# Side-chain substitutions in an antibody Fv directed at a bacterial Dabb family protein

A surface that mixes charges with hydrocarbon poses a chemical problem: an antibody must cover the nonpolar parts without stranding the charged groups away from water. The site considered here, on a bacterial Dabb family protein, is such a surface. It is largely helical, with lysines and glutamates beside leucines and a proline, and extends onto neighbouring loops and a strand.

Target sequence: MALPPESSAAAVGLRVVACAAMIRHIVMWKLKGPTAEDRRAQAEQARQALLGMFGQVPGLTKMEVGIGLTSGEQEADLVLTTTHDSWQALAEYSEHPAHEPAKKLIGQLRTERRVVDYEL

Starting Fv: VH: EVQLVESGGGLVQPGGSLRLSCAASGFTLRDDGIHWVRQAPGKGLEWLGEILAKFSLTDYADSVKGRFTISADTSKNTAYLQMNSLRAEDTAVYYCARIDIEGSIGGLVYWGQGTLVTVSS VL: DIQMTQSPSSLSASVGDRVTITCRASQDVDKDLAWYQQKPGKAPKLLIYSASKLASGVPSRFSGSGSGTDFTLTISSLQPEDFATYYCQQDWGGVDTFGQGTKVEIK

Here is the predicted structure of the unmutated complex.
């Protein structure tokens, strides 16, 4: 969890003692399909593979998959947003067997990948 | 049992054309992908391209782009490599290999035995 | 295309030796790297996928490591059947390329 610079001793104490930060994981991809329609069909299959792992990975508490509505050089075709209980939970997610089918499918379809991880 | 059998190799003159087949059994090509890889005599492996039949997607190595075309007939469970404007340096054993899109072991687990193409006058 | 460079191009070794082969990618391929073994007249055989995972039926003396651009295949105790040519292959983004190969010869 990222917090602003220190405001008070009580707030700092609560942050240090009471708070275990959850992690937001966001990944965006561009896909291979030559037309926007092809890329949307690919994105839908990737979306189904991603959603299929929800409930099978410890510490994965939220998952949303979005399909891009616009095309362009700076536009992504697919976005994954997940929430994990900890940095360790995120690391275990990336290596979990339930993750492999989606990773392999998307790896065959993607041309670009961007990721950001941050504390809530 | 998963099997891939290449056929259609042979002797062809420079500038000629040849179509190779990759007959698949033990899995459904529509749900999977096929890669083509060649190996010139005494040389290393060279990836040529792939087809992901499920997505009607093909991709090619720069070295063969514009001359080679990969296609599939999912009703026959067969992939094809159409080679045009052949050159002596295209002489090689041609392999097809299976990729499992839906998520089993990564990498190219199943390979055919290869078919020899010789481009010579 | 992503270029893959293997090192060394060949080596001589004895049964029982530890053998290390490296592979460098021209750009970050994460862990999307495989290793293959090929014997003369045969199709390649998958040894390692996802940089470090053993393929089914592959002896535990084979191991892979690395991520990003630098990868290593290790044979901990070379056996007579391990004299072959080894290839790395990246499959990031579905466009594959192979390294040029490393021939492991009997000393």
């Amino acid at each position: 969890m990222a917090l602003p610079p220190e405001s008070s001793a009580a707030a700092v104490g609560l942050r240090v003692v009471a708070c275990a930060a959850m992690i937001r994981h966001i990944v965006m991809w561009k896909l291979k399909g030559p037309t926007a329609e092809d890329r949307r069909a690919q994105a839908e299959q990737a979306r189904q593979a991603l959603l299929g792992m929800f409930g099978q990975v410890p510490g994965l508490t939220k998952m949303e998959v979005g399909i891009g509505l616009t095309s362009g050089e700076q536009e992504a075709d697919l976005v994954l947003t997940t929430t994990h209980d900890s940095w360790q939970a995120l690391a275990e997610y990336s290596e979990h067997p339930a993750h492999e089918p989606a990773k392999k499918l998307i790896g065959q379809l993607r041309t670009e990948r961007r990721v950001v991880d941050y504390e809530l | 049992e998963v099997q891939l059998v290449e056929s259609g190799g042979g002797l062809v003159q420079p500038g000629g054309s040849l179509r190779l087949s990759c007959a698949a059994s033990g899995f459904t090509l529509r749900d999977d992908g096929i890669h083509w890889v060649r190996q010139a005599p005494g040389k290393g492996l060279e990836w040529l391209g792939e087809i992901l039949a499920k997505f009607s997607l093909t991709d090619y190595a720069d070295s063969v782009k514009g001359r080679f075309t990969i296609s599939a007939d999912t009703s026959k469970n067969t992939a094809y490599l159409q080679m045009n404007s052949l050159r002596a340096e295209d002489t090689a054993v041609y392999y097809c290999a299976r990729i499992d899109i839906e998520g089993s072991i990564g990498g190219l687990v199943y390979w055919g035995q290869g078919t020899l193409v010789t481009v010579s006058s | 295309d992503i270029q893959m460079t293997q090192s060394p191009s060949s080596l001589s070794a004895s049964v029982g030796d530890r053998v290390t082969i490296t592979c460098r990618a021209s750009q970050d391929v994460d862990k999307d790297l495989a290793w293959y073994q090929q014997k003369p007249g045969k199709a390649p055989k998958l040894l390692i996928y996802s940089a470090s995972k053993l393929a089914s039926g592959v002896p535990s003396r084979f191991s892979g490591s690395g991520s990003g651009t630098d990868f290593t295949l290790t044979i901990s105790s070379l056996q007579p059947e391990d004299f072959a040519t080894y290839y790395c292959q990246q499959d990031w983004g579905g466009v594959d390329t192979f390294g040029q190969g490393t021939k492991v010869e009997i000393k």

All structures and outcomes below come from computational prediction, and none has been tested experimentally. Numbering is sequential along each chain and follows no antibody convention. Antibody residues are marked heavy or light, and unmarked residues belong to the target.

In the starting model, heavy Glu50 and heavy Asp59 form salt bridges with Lys32, while light Asp32 pairs with Arg110 and light Lys53 with Glu100. Heavy Phe55 rests on Gln45, Leu105 and Leu109, and light Trp92 lies along Arg110, Thr111 and Glu112. Each mutant is made from, and compared with, the best design so far.

## 1. Light Ser50 to Glu

Changing light Ser50 to Glu, in CDR-L2, is predicted to be neutral. The serine has no lasting contact, whereas the glutamate forms a salt bridge with Lys103. However, light Lys53 now sits near that same positive charge, and light Trp92 loses its packing on Arg110. These effects may cancel the new pairing, and the starting design is kept.

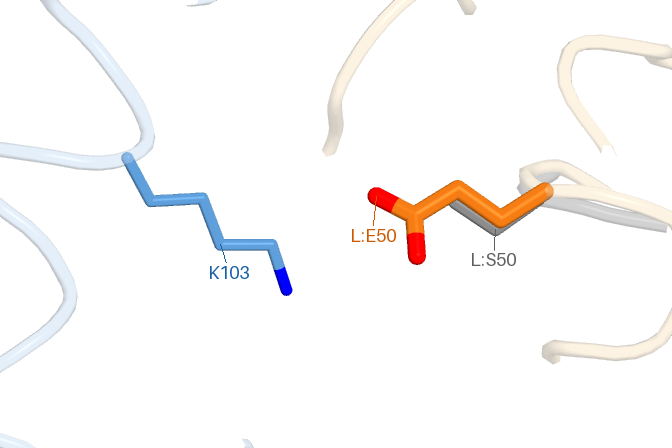
Light Ser50 to Glu near target Lys103, with the old binder overlaid on the new pose; old side chains are gray, new ones orange and target residues blue. These views use one predicted model apiece and draw its polar contacts as dashes; the discussion ignores those that don't recur across predictions.

## 2. Heavy Gly103 to Ala

With heavy Gly103 to Ala in CDR-H3, computed binding goes down. The glycine only grazes target Lys104, and the mutant has no reliable placement on the target. The loop may need a backbone shape that glycine allows, or lack room for a methyl group. The substitution is dropped.

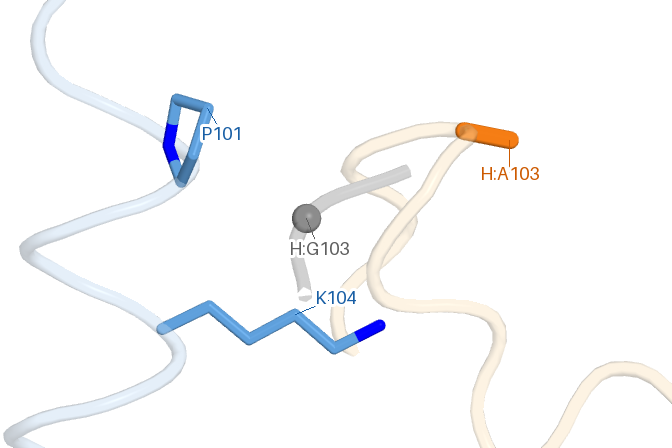
Heavy Gly103 to Ala, overlaid on the earlier pose, with target Pro101 and Lys104.

## 3. Heavy Leu52 to Phe

Heavy Leu52 to Phe, in CDR-H2, is predicted to be deleterious. The leucine packs against Gln108, but with phenylalanine the binding geometry becomes uncertain. A rigid ring may be too bulky for the space beside the helix, and leucine stays.

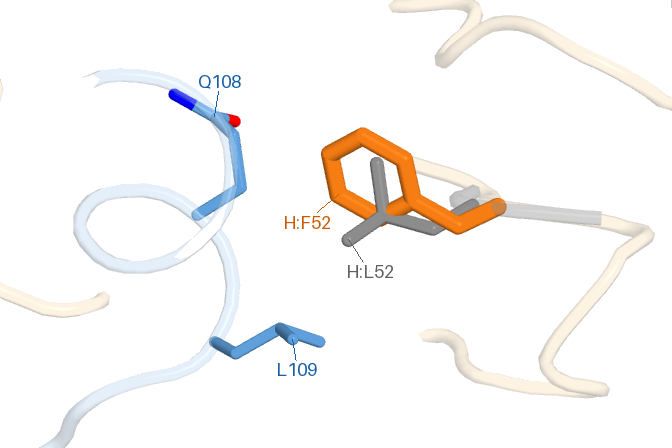
Heavy Leu52 to Phe, overlaid on the earlier pose, with target Gln108 and Leu109.

## 4. Heavy Ile101 to Phe

When heavy Ile101 in CDR-H3 becomes Phe, the modelled interface improves. Isoleucine only brushes Lys104 and Leu105, whereas the ring packs against both and against Gln108. Its longer reach probably lets it cover the leucine and the hydrocarbon stem of the lysine. Elsewhere, heavy Ser104 meets Pro97, light Tyr49 meets Glu100, and light Asp32 gains a salt bridge with Lys103. This mutant becomes the best design so far.

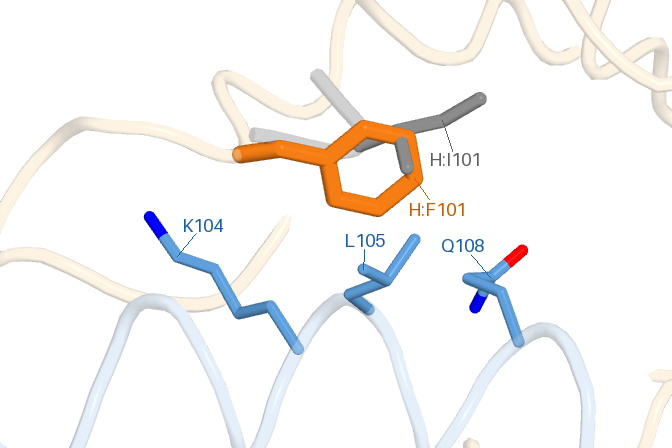
Heavy Ile101 to Phe with target Lys104, Leu105 and Gln108.

## 5. Heavy Gly106 to Tyr and light Gly93 to Thr

Heavy Gly106 to Tyr, in CDR-H3, together with light Gly93 to Thr, in CDR-L3, makes computed binding go down. The tyrosine packs on Glu100 and Lys104, which glycine merely skims, and the threonine trades a faint contact with target Gly107 for one with Arg110. Meanwhile, heavy Asp100 and heavy Gly103 lose backbone hydrogen bonds to Lys104, and heavy Ser104 leaves Pro97. This mutant alone cannot show which substitution is responsible, and the pair is not kept.

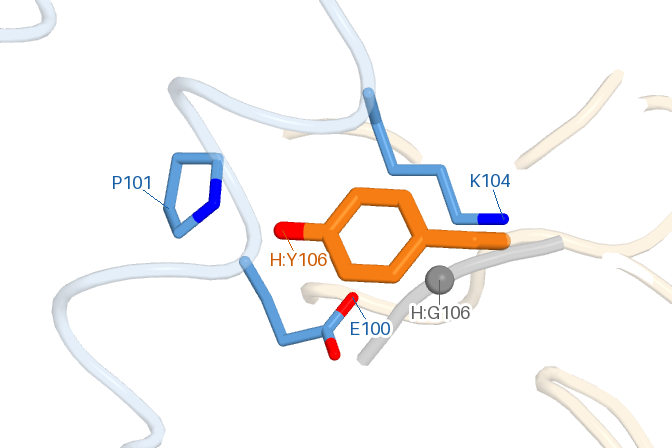
Heavy Gly106 to Tyr with target Glu100, Pro101 and Lys104.

## 6. Heavy Ser104 to Gly and heavy Gly106 to Tyr

The combination of heavy Ser104 to Gly and heavy Gly106 to Tyr is predicted to be beneficial. The new glycine gives up serine's contact with Pro97, and the tyrosine again covers Glu100 and target Lys104. Heavy Phe101 exchanges Gln108 for Pro101, light Asp30 pairs with Lys103, and light Asp91 pairs with Lys104. Heavy Glu50 loses its salt bridge with Lys32, and heavy Asp100 its backbone hydrogen bond to Lys104.

A more flexible CDR-H3 may accommodate the ring better, although neither substitution is tested alone. Both are carried forward.

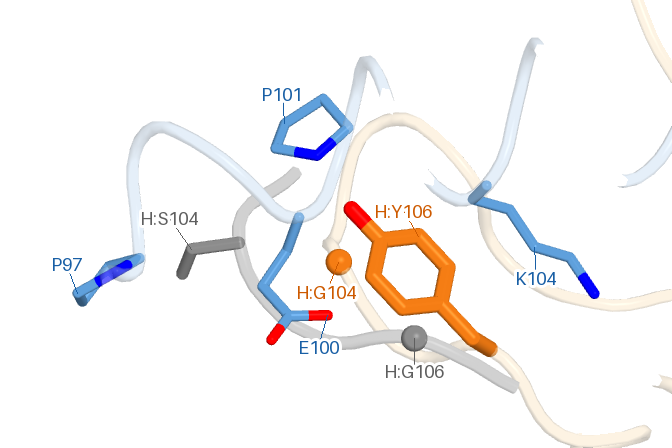
Heavy Ser104 to Gly and heavy Gly106 to Tyr with target Pro97, Glu100, Pro101 and Lys104.

## 7. Light Gly93 to Thr

On its own, light Gly93 to Thr causes the modelled interface to deteriorate. Glycine has no persistent contact here, threonine just reaches Thr111, and light Trp92 gains packing on Arg113. These contacts do not explain the decline; a β-branched residue may strain CDR-L3. Glycine is retained.

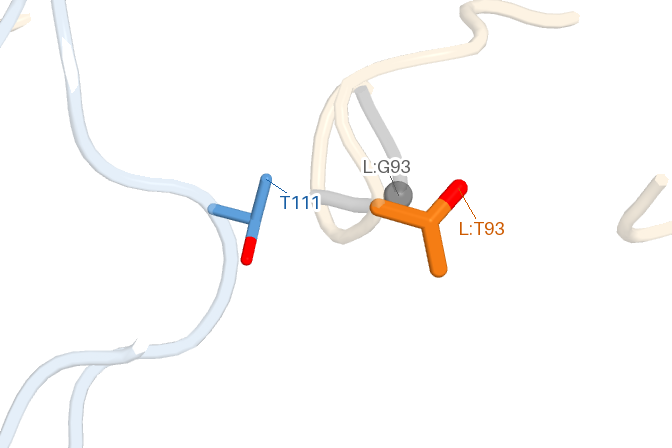
Light Gly93 to Thr near target Thr111, with the old binder overlaid on the new pose.

## 8. Heavy Val109 to Asp

Heavy Val109 to Asp is predicted to be strongly deleterious. This valine at the base of CDR-H3 has no stable target contact, yet the mutant cannot be placed with confidence. A charge here may disturb the nonpolar packing that supports the loop. The mutant is discarded.

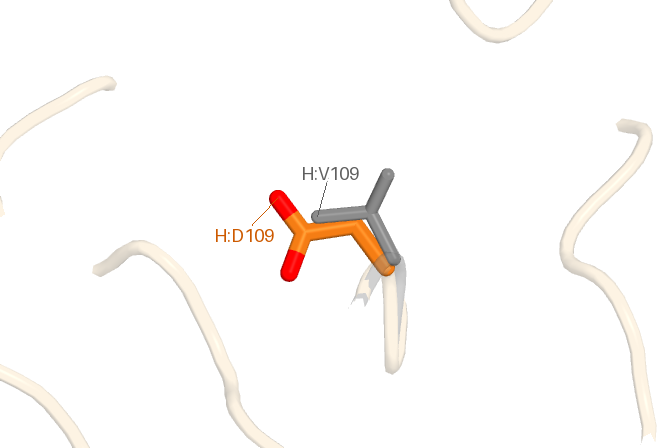
Heavy Val109 to Asp, overlaid on the earlier pose, with no target residue close enough to draw.

## 9. Heavy Phe55 to Tyr, Ile99 to Asp and Glu102 to Leu

Computed binding goes up with heavy Phe55 to Tyr in CDR-H2, plus heavy Ile99 to Asp and heavy Glu102 to Leu in CDR-H3. The tyrosine keeps Gln45 and Leu105 but releases Leu109. The aspartate forms a salt bridge with Lys104, where isoleucine only grazed that lysine and Gln108. The leucine packs on Pro101, replacing a glutamate with no regular partner.

The pose shifts, so that heavy Glu50 also pairs with Lys104 and heavy Leu52 packs on Lys104 and Leu105. Contacts lost include heavy Leu57 with Lys32, heavy Phe101 with Leu105, and light Asp30 with Lys103. Matching acid to lysine and hydrocarbon to proline plausibly helps, but the credit cannot be divided. All three substitutions enter the best design so far.

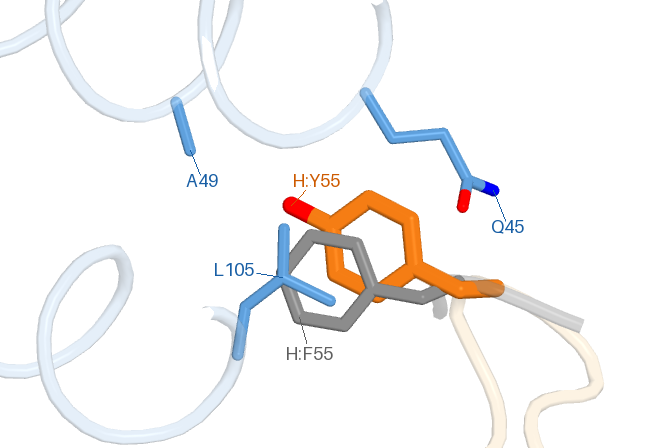
Heavy Phe55 to Tyr with target Gln45, Ala49 and Leu105, the old binder overlaid on the new pose.

## 10. Heavy Ile34 to Met and heavy Ser56 to Asp

Heavy Ile34 to Met, in CDR-H1, with heavy Ser56 to Asp, in CDR-H2, leaves computed binding essentially unchanged. Neither position engages the target before or after. Heavy Glu50, Leu57 and Asp59 gain contacts with Gln108, while heavy Phe101 loses Pro101, perhaps an even exchange. Neither substitution is adopted.

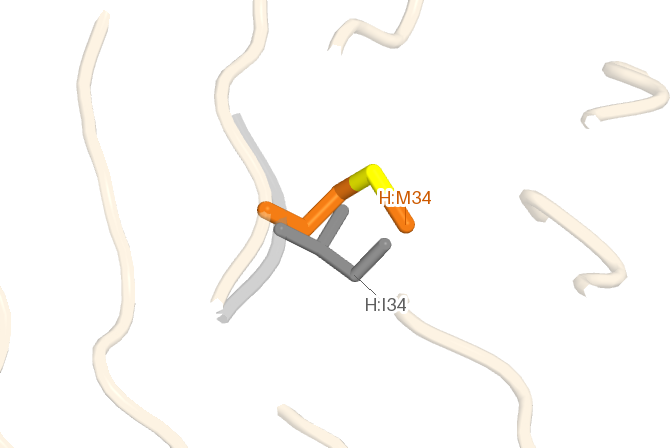
Heavy Ile34 to Met, with no target residue close enough to draw.

## 11. Heavy Ser56 to Asp, light Gly93 to Thr and light Asp96 to Tyr

In the mutant combining heavy Ser56 to Asp, light Gly93 to Thr and light Asp96 to Tyr, the modelled interface deteriorates. Heavy position 56 remains out of contact. The CDR-L3 tyrosine hydrogen bonds to Lys104, where aspartate had no partner. The threonine retains only a faint contact with target Gly107, whereas glycine also brushed Gln108 and Arg110, and heavy Leu52 comes off Leu105. Given mutant 7, the threonine is a likely contributor. The set is rejected.

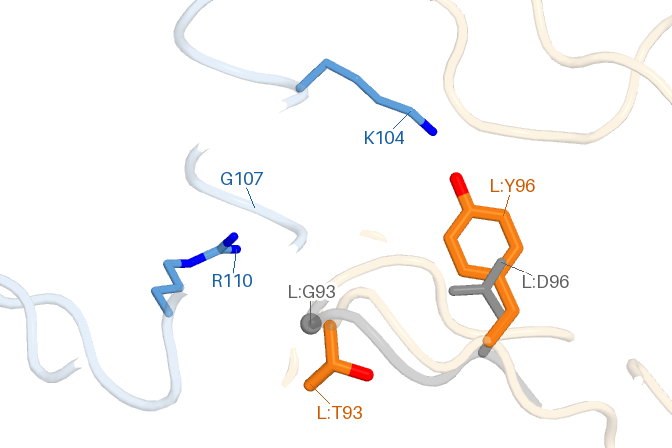
Light Gly93 to Thr and light Asp96 to Tyr with target Lys104, Gly107 and Arg110.

## 12. Light Gly93 to Thr

Made singly in the current background, light Gly93 to Thr is predicted to be deleterious. The faint contacts with Gln108 and Arg110 disappear, leaving target Gly107. Heavy Leu52 again loses Leu105, although heavy Tyr55 gains a backbone hydrogen bond to Gln45. The threonine could therefore account for the decline in mutant 11 by itself, and it is not kept.

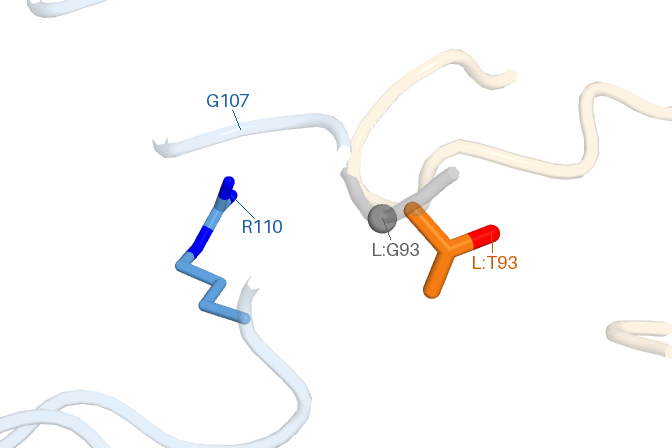
Light Gly93 to Thr with target Gly107 and Arg110.

## 13. Heavy Asp99 to Trp

Replacing heavy Asp99 with Trp sends computed binding down. The indole packs on Lys104 and Gln108 but cannot reproduce the aspartate's salt bridge. The pose moves: heavy Glu50 also loses its pairing with Lys104, and heavy Leu52 leaves Lys104 and Leu105. New packing on Leu109 and Lys32 apparently fails to compensate. This position seems to suit a compact acid better than a large ring, and aspartate stays.

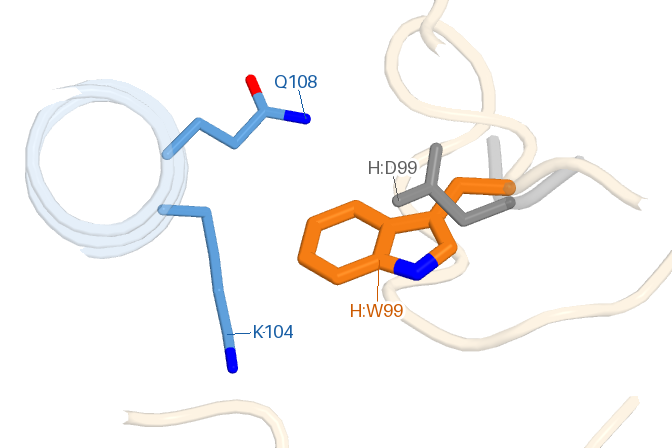
Heavy Asp99 to Trp with target Lys104 and Gln108, the old binder overlaid on the new pose.

## 14. Light Val29 to Ile, Ala55 to Gln and Asp96 to Tyr

Together, light Val29 to Ile, light Ala55 to Gln and light Asp96 to Tyr are predicted to be neutral. The first two, in CDR-L1 and CDR-L2, stay clear of the target. Unlike the aspartate, the tyrosine hydrogen bonds to Lys104 and Gln108, but heavy Leu52 loses Leu105 and light Trp92 loses Glu112. Added polar contacts may simply offset lost packing. The best design so far stands.

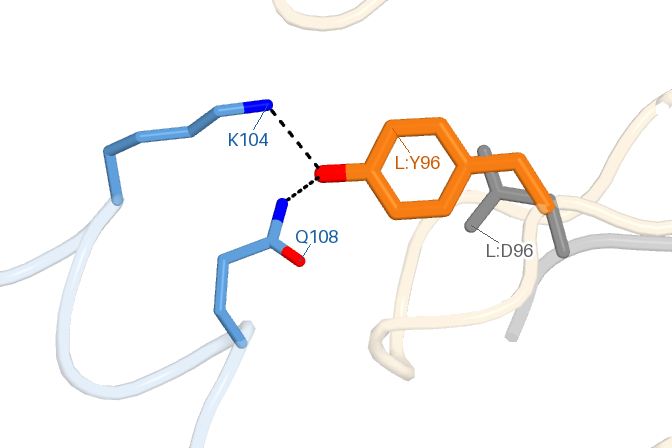
Light Asp96 to Tyr with target Lys104 and Gln108.

## 15. Heavy Ala53 to Leu and heavy Val109 to Asp

With heavy Ala53 to Leu in CDR-H2 and heavy Val109 to Asp, the modelled interface deteriorates sharply. Neither position contacts the target in either form, so the effect is probably indirect. Heavy Glu50 loses its salt bridge with Lys104, and heavy Leu52 its packing on Lys104 and Leu105, despite gains by heavy Tyr55, Asp100 and Phe101. Mutant 8 points to the aspartate, though the leucine's share is unknown. Both are dropped.

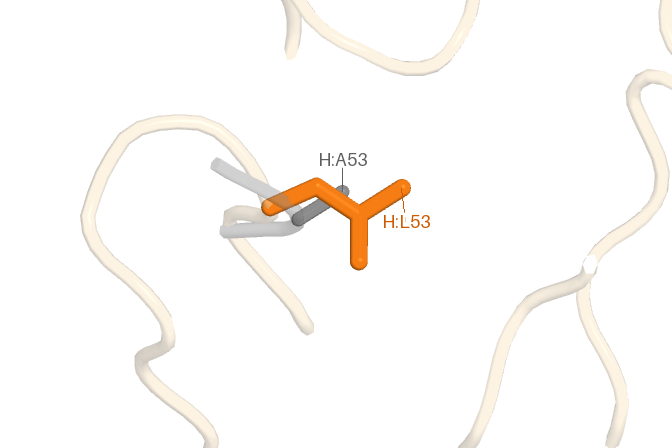
Heavy Ala53 to Leu, with the old binder overlaid on the new pose and no target residue close enough to draw.

## 16. Heavy Gly107 to Ala, light Gly93 to Thr and light Asp96 to Tyr

Computed binding goes down for heavy Gly107 to Ala combined with light Gly93 to Thr and light Asp96 to Tyr. The CDR-H3 alanine, like the glycine before it, has no lasting contact. As in mutant 11, the tyrosine hydrogen bonds to Lys104, the threonine only skims target Gly107, and heavy Leu52 loses Leu105. The threonine is again the likely cause, which leaves the alanine's effect unresolved. None is carried forward.

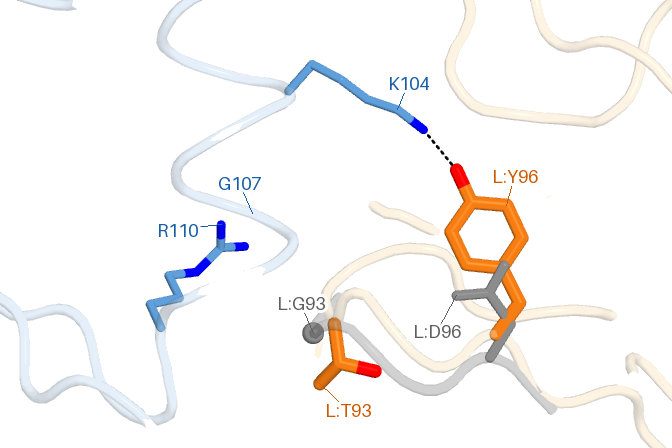
Light Gly93 to Thr and light Asp96 to Tyr with target Lys104, Gly107 and Arg110.

## 17. Heavy Asp59 to Ser, Asp99 to Asn and Leu102 to Phe

Heavy Asp59 to Ser, heavy Asp99 to Asn and heavy Leu102 to Phe are jointly predicted to be highly deleterious. The original residues pair with Lys32, pair with Lys104 and pack on Pro101, respectively, whereas the mutant has no dependable pose. Removing the charges that face these lysines is a plausible cause, but the larger ring may also matter. The mutant is set aside.

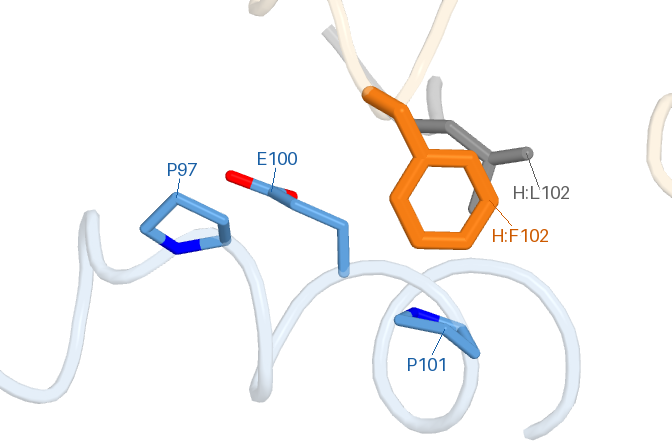
Heavy Leu102 to Phe, overlaid on the earlier pose, with target Pro97, Glu100 and Pro101.

## The best design and what the target favors

Mutant 9 is the best design overall, with a confidently modelled interface and computed binding far above that of the start. Its substitutions are all in the heavy chain: Phe55 to Tyr, Ile99 to Asp, Ile101 to Phe, Glu102 to Leu, Ser104 to Gly and Gly106 to Tyr.

Final Fv: VH: EVQLVESGGGLVQPGGSLRLSCAASGFTLRDDGIHWVRQAPGKGLEWLGEILAKYSLTDYADSVKGRFTISADTSKNTAYLQMNSLRAEDTAVYYCARDDFLGGIYGLVYWGQGTLVTVSS VL: DIQMTQSPSSLSASVGDRVTITCRASQDVDKDLAWYQQKPGKAPKLLIYSASKLASGVPSRFSGSGSGTDFTLTISSLQPEDFATYYCQQDWGGVDTFGQGTKVEIK

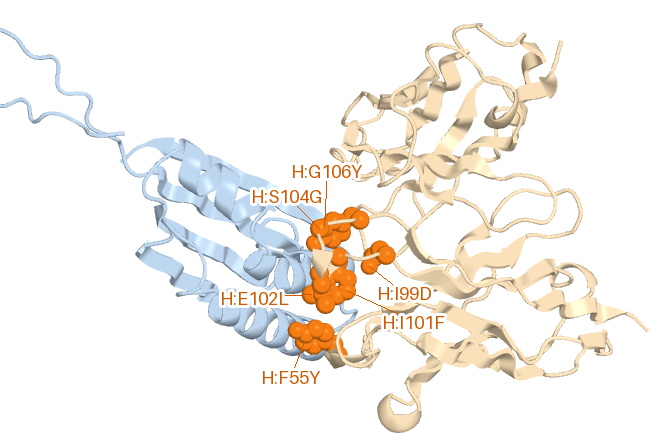
The whole final complex, with the target pale blue, the binder pale orange and side chains that differ from the start as orange spheres.

The predictions favor a binder that meets both the charge and the hydrocarbon stem of target Lys104. Acids at heavy 50 and 99 pair with its tip, while heavy Leu52, Phe101 and Tyr106 pack along it. The helical surface around it takes nonpolar or aromatic side chains: heavy Phe101 and Leu102 on Pro101, heavy Leu52 and Tyr55 on Leu105, and heavy Leu57 on Leu109. Heavy Tyr106, favored alongside glycine at heavy 104, also hydrogen bonds to Glu100. At the edges, heavy Asp59 and light Asp32 supply acids for Lys32 and Arg110, and light Trp92 covers Arg110 through Glu112.

The predictions disfavor large rings at heavy 52 and 99, alanine for heavy Gly103, threonine for light Gly93, and above all aspartate for heavy Val109 or the combined change that neutralizes heavy Asp59 and Asp99 while enlarging heavy Leu102. Extra salt bridges or hydrogen bonds bring no predicted gain in several mutants that also lose existing packing.